# Shaping a nanobody against an APT family kinase

An arginine, long and positively charged, stands out among the alanines of a target helix. Beside it lie loops rich in small, nonpolar residues. This is our site, on an aminoglycoside phosphotransferase (APT) family kinase protein from Actinomycetes, and our binder is a nanobody.

Here is the target: MESTGDRLPHGYTNLTTSDGTTVTKRYTGPQVSERLTREAAILRAIGSVVPVPAVKHVGEDYLTMRHMPGTHGQEVLNPDTAAAVLAACGRVLARIHAVPAAVLPFERTPDMAALGRTSLVHGDFGPNNVLLDTGSREVTAVLDWEWAHLGRPVEDLAWCEWIVRMHHPDCIDALPHLHHGYGAQAPAWEQRRGAMLARIRELHDHCASETDPARIEAAHAGVTEWRRRHAITTNWRP

And here is the starting nanobody: DVQLQESGGGLVQAGGSLRLSCAASGSIDSFTVLGWWRQAPGKEREFVARILDREIIKLADSVKGRFTISIDSAENTLALQMNRLKPEDTAVYYCFAWDGNEYWGQGTQVTVSS

A model of the two together, with the target as the first chain:
Amino acid sequence: MESTGDRLPHGYTNLTTSDGTTVTKRYTGPQVSERLTREAAILRAIGSVVPVPAVKHVGEDYLTMRHMPGTHGQEVLNPDTAAAVLAACGRVLARIHAVPAAVLPFERTPDMAALGRTSLVHGDFGPNNVLLDTGSREVTAVLDWEWAHLGRPVEDLAWCEWIVRMHHPDCIDALPHLHHGYGAQAPAWEQRRGAMLARIRELHDHCASETDPARIEAAHAGVTEWRRRHAITTNWRP
Amino acid sequence: DVQLQESGGGLVQAGGSLRLSCAASGSIDSFTVLGWWRQAPGKEREFVARILDREIIKLADSVKGRFTISIDSAENTLALQMNRLKPEDTAVYYCFAWDGNEYWGQGTQVTVSS
């Protein structure tokens, strides 16, 4: 189990179990059918170009997927490995953002297009949601697509950077390798910081909207913590 | 490489029906995503319908209850049945396929007169 001090849930608390061959993700919270169906549709559509778990079965409130080999990137992220890990994250992220909107289960509106929200974004991308091969350091799977949407590429790039700065500060000097792996110049600092702050506000508001008595104590703690992280992030420098 | 050829477009009165067909030069069963998009004059191309893994259907809200998408593996075609057509359905309709590469047909004109 994750410690409460290092990481908060990014969405609804879903139960994930594995028997070594099959991973079962059981959804909780509101709109289970819609959330589950959307995640399954994304995995099925992109599996030919992005390494993701293959969907085995879609149940009423659960999804079963192929167990993917590898080690979570956050478990192998340290100053000696950070360049390789972040470059691999960048490479797979470029593949994600190259998925054409036509294959995705999202409605595209003229307002979204005018704002440049035309790319598949993972919505929670970082070393914590990738599996790496221990030998090659290549990404073997990108996990947890529940936050995926059409957006701007900077959303995922900035969030990956945020995770490194917040949770792996000894690896900050390796961040340029993320953009090298991605194959494009890093967006300007103010764009990256603005995207970080926008995501933090979204997570804050998600917690603040909780009404279920069983989850409201944790949600209140989340509101306080995301407010604190917003203040910290606001004061960061490039 | 893969060729997609639409047919079945034309002029129809409001309230009428049309059936579009899309023939593929390769096996239609090899595509993970098959679908229809449309583009009205002066507008961006918009989603109409798709089938994921030959079984999971999504329709645009504007066409739900009126349009049906299906695959005929024996004929190697993708179909779009369009019922209760409205003038706002007037557009060029494009067949789309995805197997890790995207493929688009040349489009077929559908015109719905009032």

Every structure and outcome here is a model's prediction, plausible but untested by experiment. Numbering runs sequentially along each chain, without an antibody scheme.

At the outset, the nanobody's CDR2 meets that arginine, Arg44, while CDR3 and the framework cover the target loop from Pro100 to Val103. Each round mutates the nanobody and compares it with the baseline, the best design so far.

## p.Ile56Tyr

We begin in CDR2, where Ile56 rests against target Arg44, and try tyrosine. Predicted binding is much weaker. The model cannot place this variant reliably, so we can only guess that the ring is too bulky.

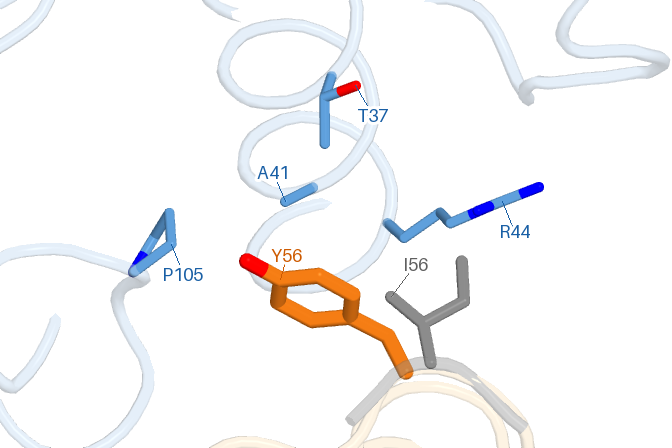
The p.Ile56Tyr mutation near target Thr37, Ala41, Arg44 and Pro105, with the old side chain gray, the new one orange and the target blue. Each close-up shows one of several predicted models, with close polar atoms joined by dashes; the description keeps to bonds found in a majority of the models.

## p.Ile56Arg

Now the same isoleucine, still against target Arg44, becomes arginine. This scores far below the baseline, again with an uncertain binding position. Like charges may repel, but neutral tyrosine also fared poorly, so the compact shape of isoleucine may matter more.

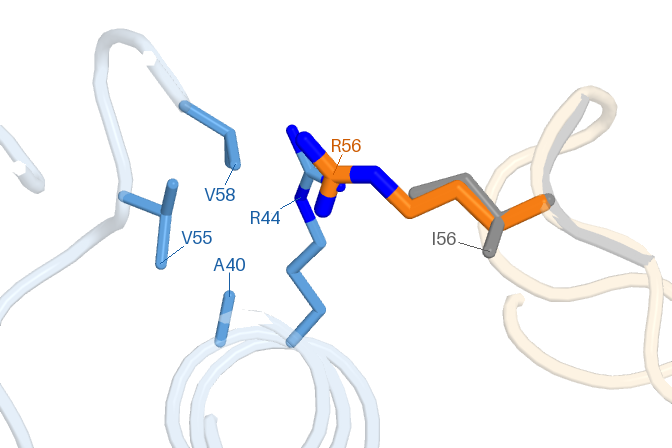
The p.Ile56Arg variant overlaid on the earlier pose, with target Ala40, Arg44, Val55 and Val58.

## p.Asp99Tyr

Over in CDR3, Asp99 only grazes target Ser48. We exchange its small acid for an aromatic ring, and computed binding goes down sharply. No dependable pose emerges, and so faint an original contact does not explain the drop.

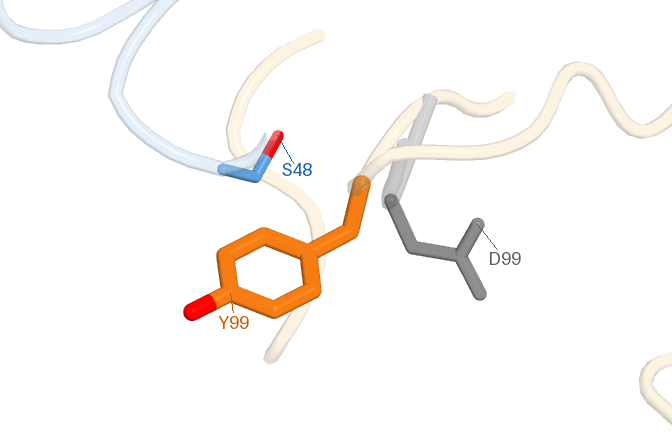
The p.Asp99Tyr mutation beside target Ser48.

## p.Leu52Trp

Leu52, in CDR2, lies against Ala41, Arg44 and Ala45 of the target helix. We make it tryptophan. Predicted affinity rises, and this becomes our baseline.

Trp52 leaves Arg44 but keeps Ala41 and Ala45, reaches target Val103, Leu104 and Pro105, and hydrogen-bonds to the Val103 backbone. Its broad ring, which carries an NH donor, seems suited to bridging helix and loop. Its neighbors adjust too: Arg50 hydrogen-bonds to the backbone of target Ala102, Glu55 forms a salt bridge with Arg44, and Ile56 shifts from Arg44 to target Thr37.

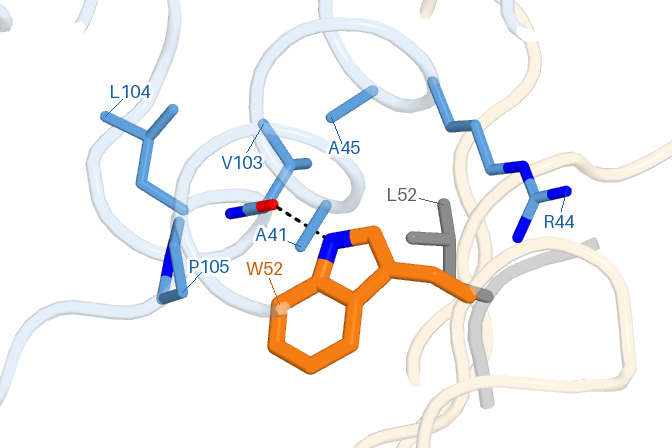
The p.Leu52Trp mutation among target Ala41, Arg44, Ala45, Val103, Leu104 and Pro105.

## p.Gly100Thr

Gly100 of the nanobody's CDR3 brushes target Ser48 and Val49. With threonine there, the design scores far below the baseline. The model offers no trustworthy arrangement; perhaps this loop needs glycine's backbone freedom, or lacks room for a branched side chain.

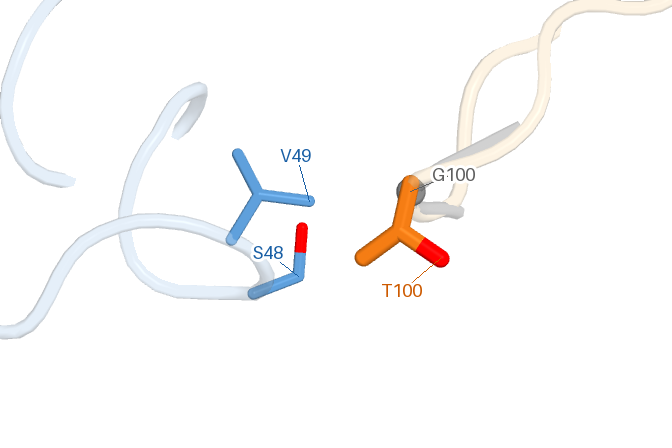
The p.Gly100Thr variant overlaid on the earlier pose, with target Ser48 and Val49.

## p.Asp53Gly

Asp53, in CDR2, touches target Arg44 and forms a salt bridge with it. Glycine removes that side chain entirely. The mutation is predicted to boost binding greatly, and we carry it forward.

Gly53 now hydrogen-bonds to Arg44 through its backbone. Why might a salt bridge be dispensable? Glu55 already offers the arginine a negative partner, and glycine may let CDR2 settle more comfortably against the helix.

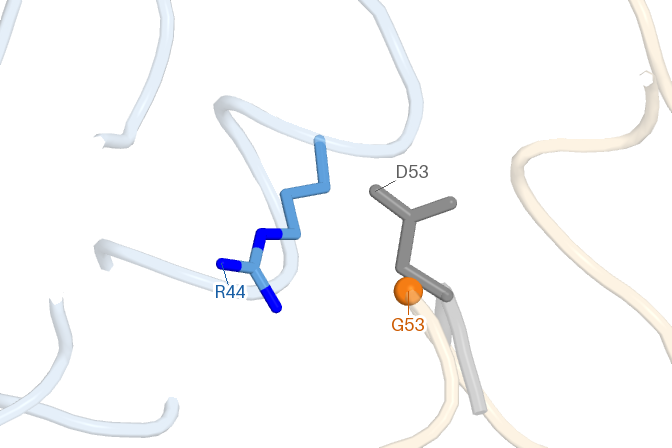
The p.Asp53Gly mutation beside target Arg44.

## p.Arg50Val

Arg50, also in CDR2, hydrogen-bonds to the backbone of target Ala102 and Leu104. We substitute valine, and predicted affinity falls steeply.

Val50 makes no consistent contact, and the nanobody's Phe96 loses touch with Ala102 as well. Exposed backbone carbonyls welcome donors, and valine has neither the reach nor the chemistry to supply them, which likely explains the loss.

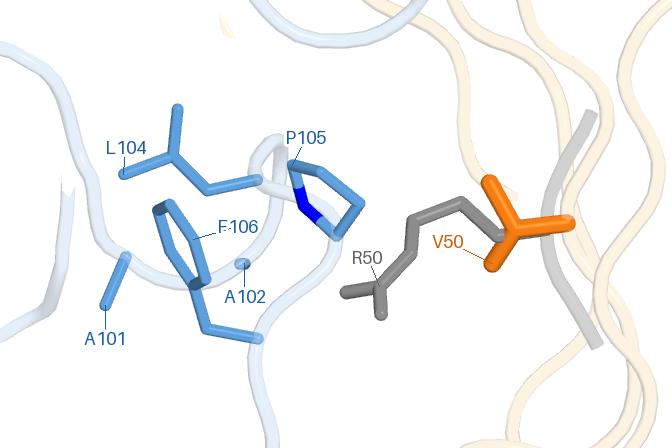
The p.Arg50Val mutation near target Ala101, Ala102, Leu104, Pro105 and Phe106.

## p.Phe96Leu

Phe96, at the base of CDR3, sits against target Ala102 and Val103. We try leucine, smaller but still hydrophobic. Computed binding goes up, so leucine joins the baseline.

Leu96 retains only Ala102, so the contacts alone do not explain the gain. Possibly it fits that alanine with less crowding than a rigid ring.

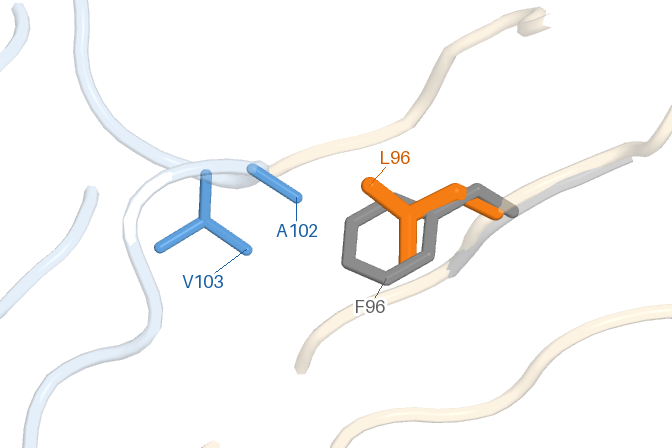
The p.Phe96Leu mutation facing target Ala102 and Val103.

## p.Gly53Ser

Back in CDR2, Gly53 now makes only glancing contact with target Arg44. We give it serine's small, polar side chain. Predicted binding is weaker, although Ser53 does lean against Arg44. Both serine and aspartate trail glycine, suggesting that flexibility or clearance counts for more here than side-chain contact.

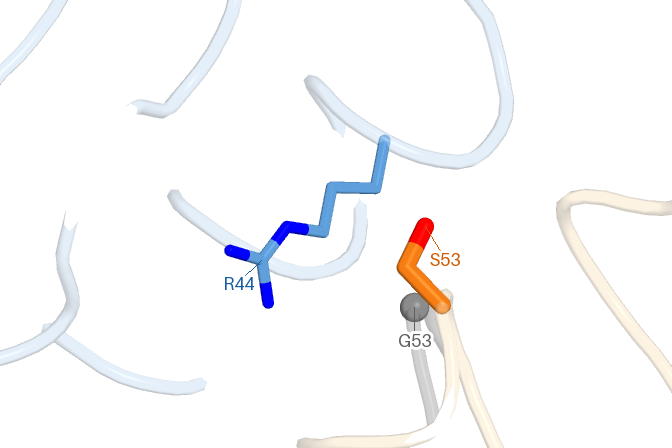
The p.Gly53Ser mutation beside target Arg44.

## p.Leu96Thr

Leu96 touches target Ala102, and we replace it with the shorter, more polar threonine. This is predicted to diminish binding considerably.

Thr96 has no lasting hold on the target. The nanobody's Arg50 picks up target Val103, but its Glu102 loses target Pro100. Threonine probably falls short of the nonpolar surface that leucine and phenylalanine both reach.

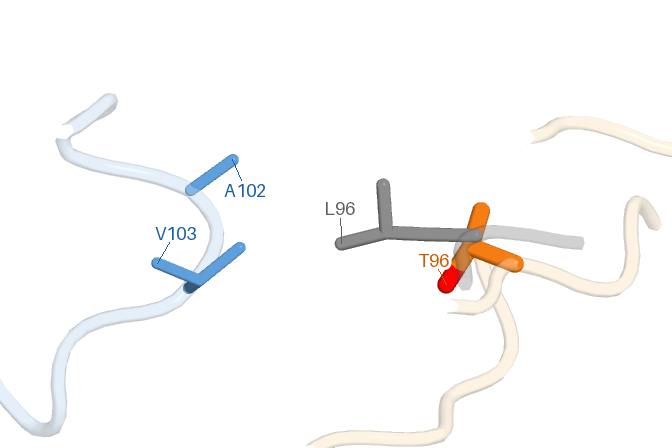
The p.Leu96Thr mutation near target Ala102 and Val103.

## p.Gly100Glu

In this baseline, the backbone of the nanobody's Gly100 hydrogen-bonds to target Ser48. We introduce glutamate, and computed binding goes down.

Glu100 lies against target Ser48 and Val49, while the hydrogen bond passes to the backbone of neighboring Asp99. As with threonine, a side chain here may disturb a loop shape that glycine allows.

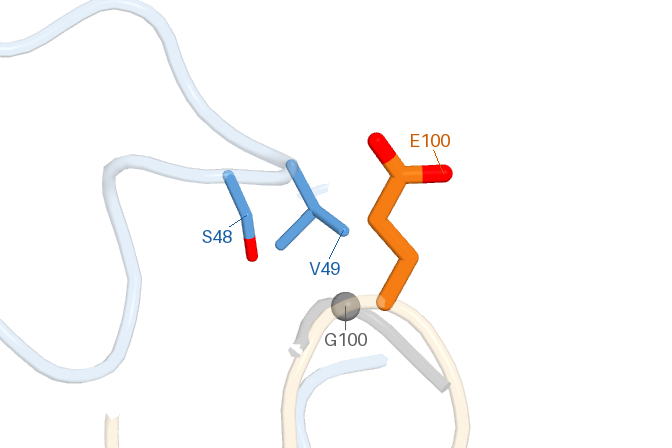
The p.Gly100Glu mutation beside target Ser48 and Val49.

## p.Trp52Met

Trp52 spans target Ala41, Ala45, Leu104 and Pro105 and hydrogen-bonds to the Val103 backbone. We try flexible, nonpolar methionine. Predicted affinity falls a long way.

Met52 keeps Ala41, Leu104 and Pro105 but gives up Ala45 and the hydrogen bond, and the nanobody's Arg50 loses its bond to target Ala102. Hydrophobicity alone seems insufficient without the ring's breadth and donor.

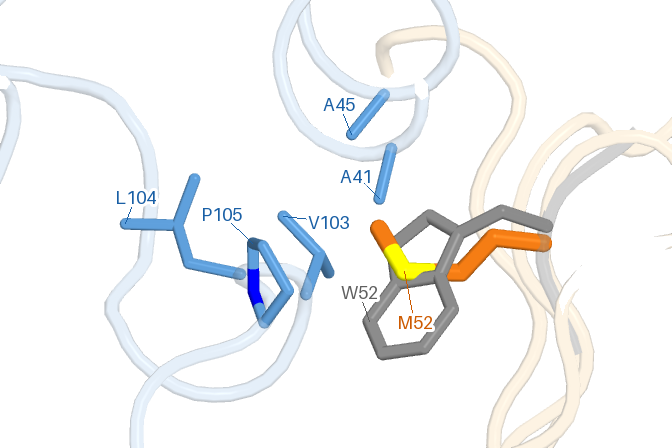
The p.Trp52Met mutation among target Ala41, Ala45, Val103, Leu104 and Pro105.

## p.Leu96Pro

Next, Leu96, resting on target Ala102, becomes proline. The variant scores far below the baseline and cannot be positioned with confidence. Proline is short and lacks a backbone NH, so it may both miss the alanine and distort the strand leading into CDR3.

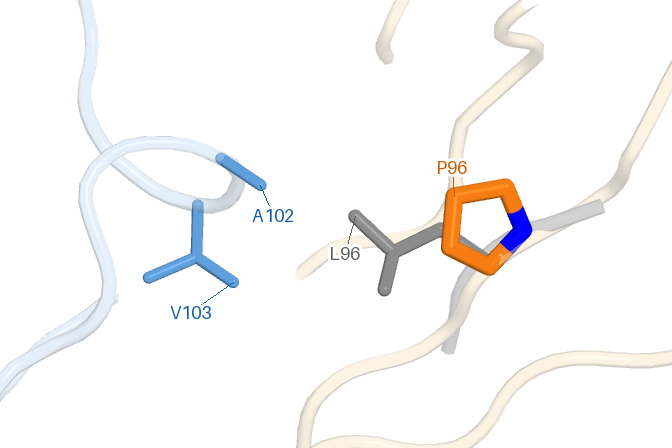
The p.Leu96Pro variant overlaid on the earlier pose, with target Ala102 and Val103.

## p.Trp52Leu

Here Trp52, bridging the target helix and the Val103 to Pro105 stretch, reverts to leucine. Predicted binding is much weaker. Leu52 touches only Ala41 and leaves the loop uncovered. Like methionine, it apparently cannot match tryptophan's span, and its side chain cannot donate a hydrogen bond.

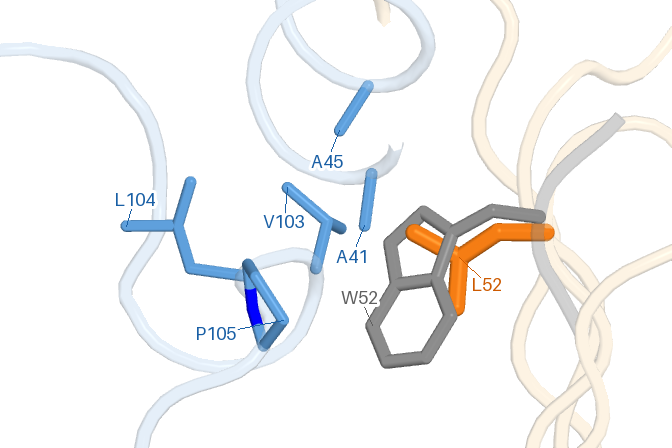
The p.Trp52Leu mutation near target Ala41, Ala45, Val103, Leu104 and Pro105.

## The resulting design

Our best design combines p.Leu52Trp, p.Asp53Gly and p.Phe96Leu. It scores far above the starting nanobody, and the model is confident of its interface.

Its sequence is: DVQLQESGGGLVQAGGSLRLSCAASGSIDSFTVLGWWRQAPGKEREFVARIWGREIIKLADSVKGRFTISIDSAENTLALQMNRLKPEDTAVYYCLAWDGNEYWGQGTQVTVSS

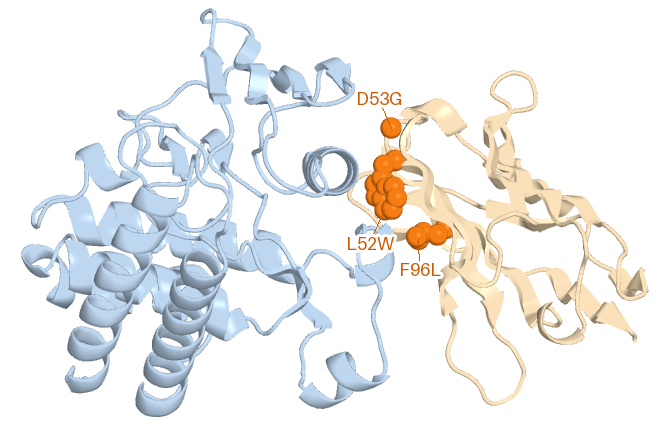
The final complex, with the target pale blue, the nanobody pale orange and the side chains that differ from the start as orange spheres.

## What this target wants

The predictions favor a binder that joins the target's helix to the nearby loop, covering nonpolar side chains and bonding to exposed backbone. That means a broad ring with a donor at nanobody position 52, and a long donor, Arg50, reaching target Ala102 and Leu104. Position 96 does best with medium-sized, hydrophobic leucine against Ala102, which framework Trp37 and Trp104 also touch.

Other nanobody contacts go untested. Trp98 covers target Val49, Pro100 and Val103 and bonds to the Ala45 backbone, while Val33 meets Ala45 and Val103. Target Arg44 takes a salt bridge from Glu55 and, at its backbone, a hydrogen bond from Thr32.

On the nanobody, the predictions also favor glycine at 53 and 100, and argue against tyrosine or arginine at 56, tyrosine at 99, smaller side chains at 50 or 52, and threonine or proline at 96. Here, added contact alone is no guide to stronger predicted binding.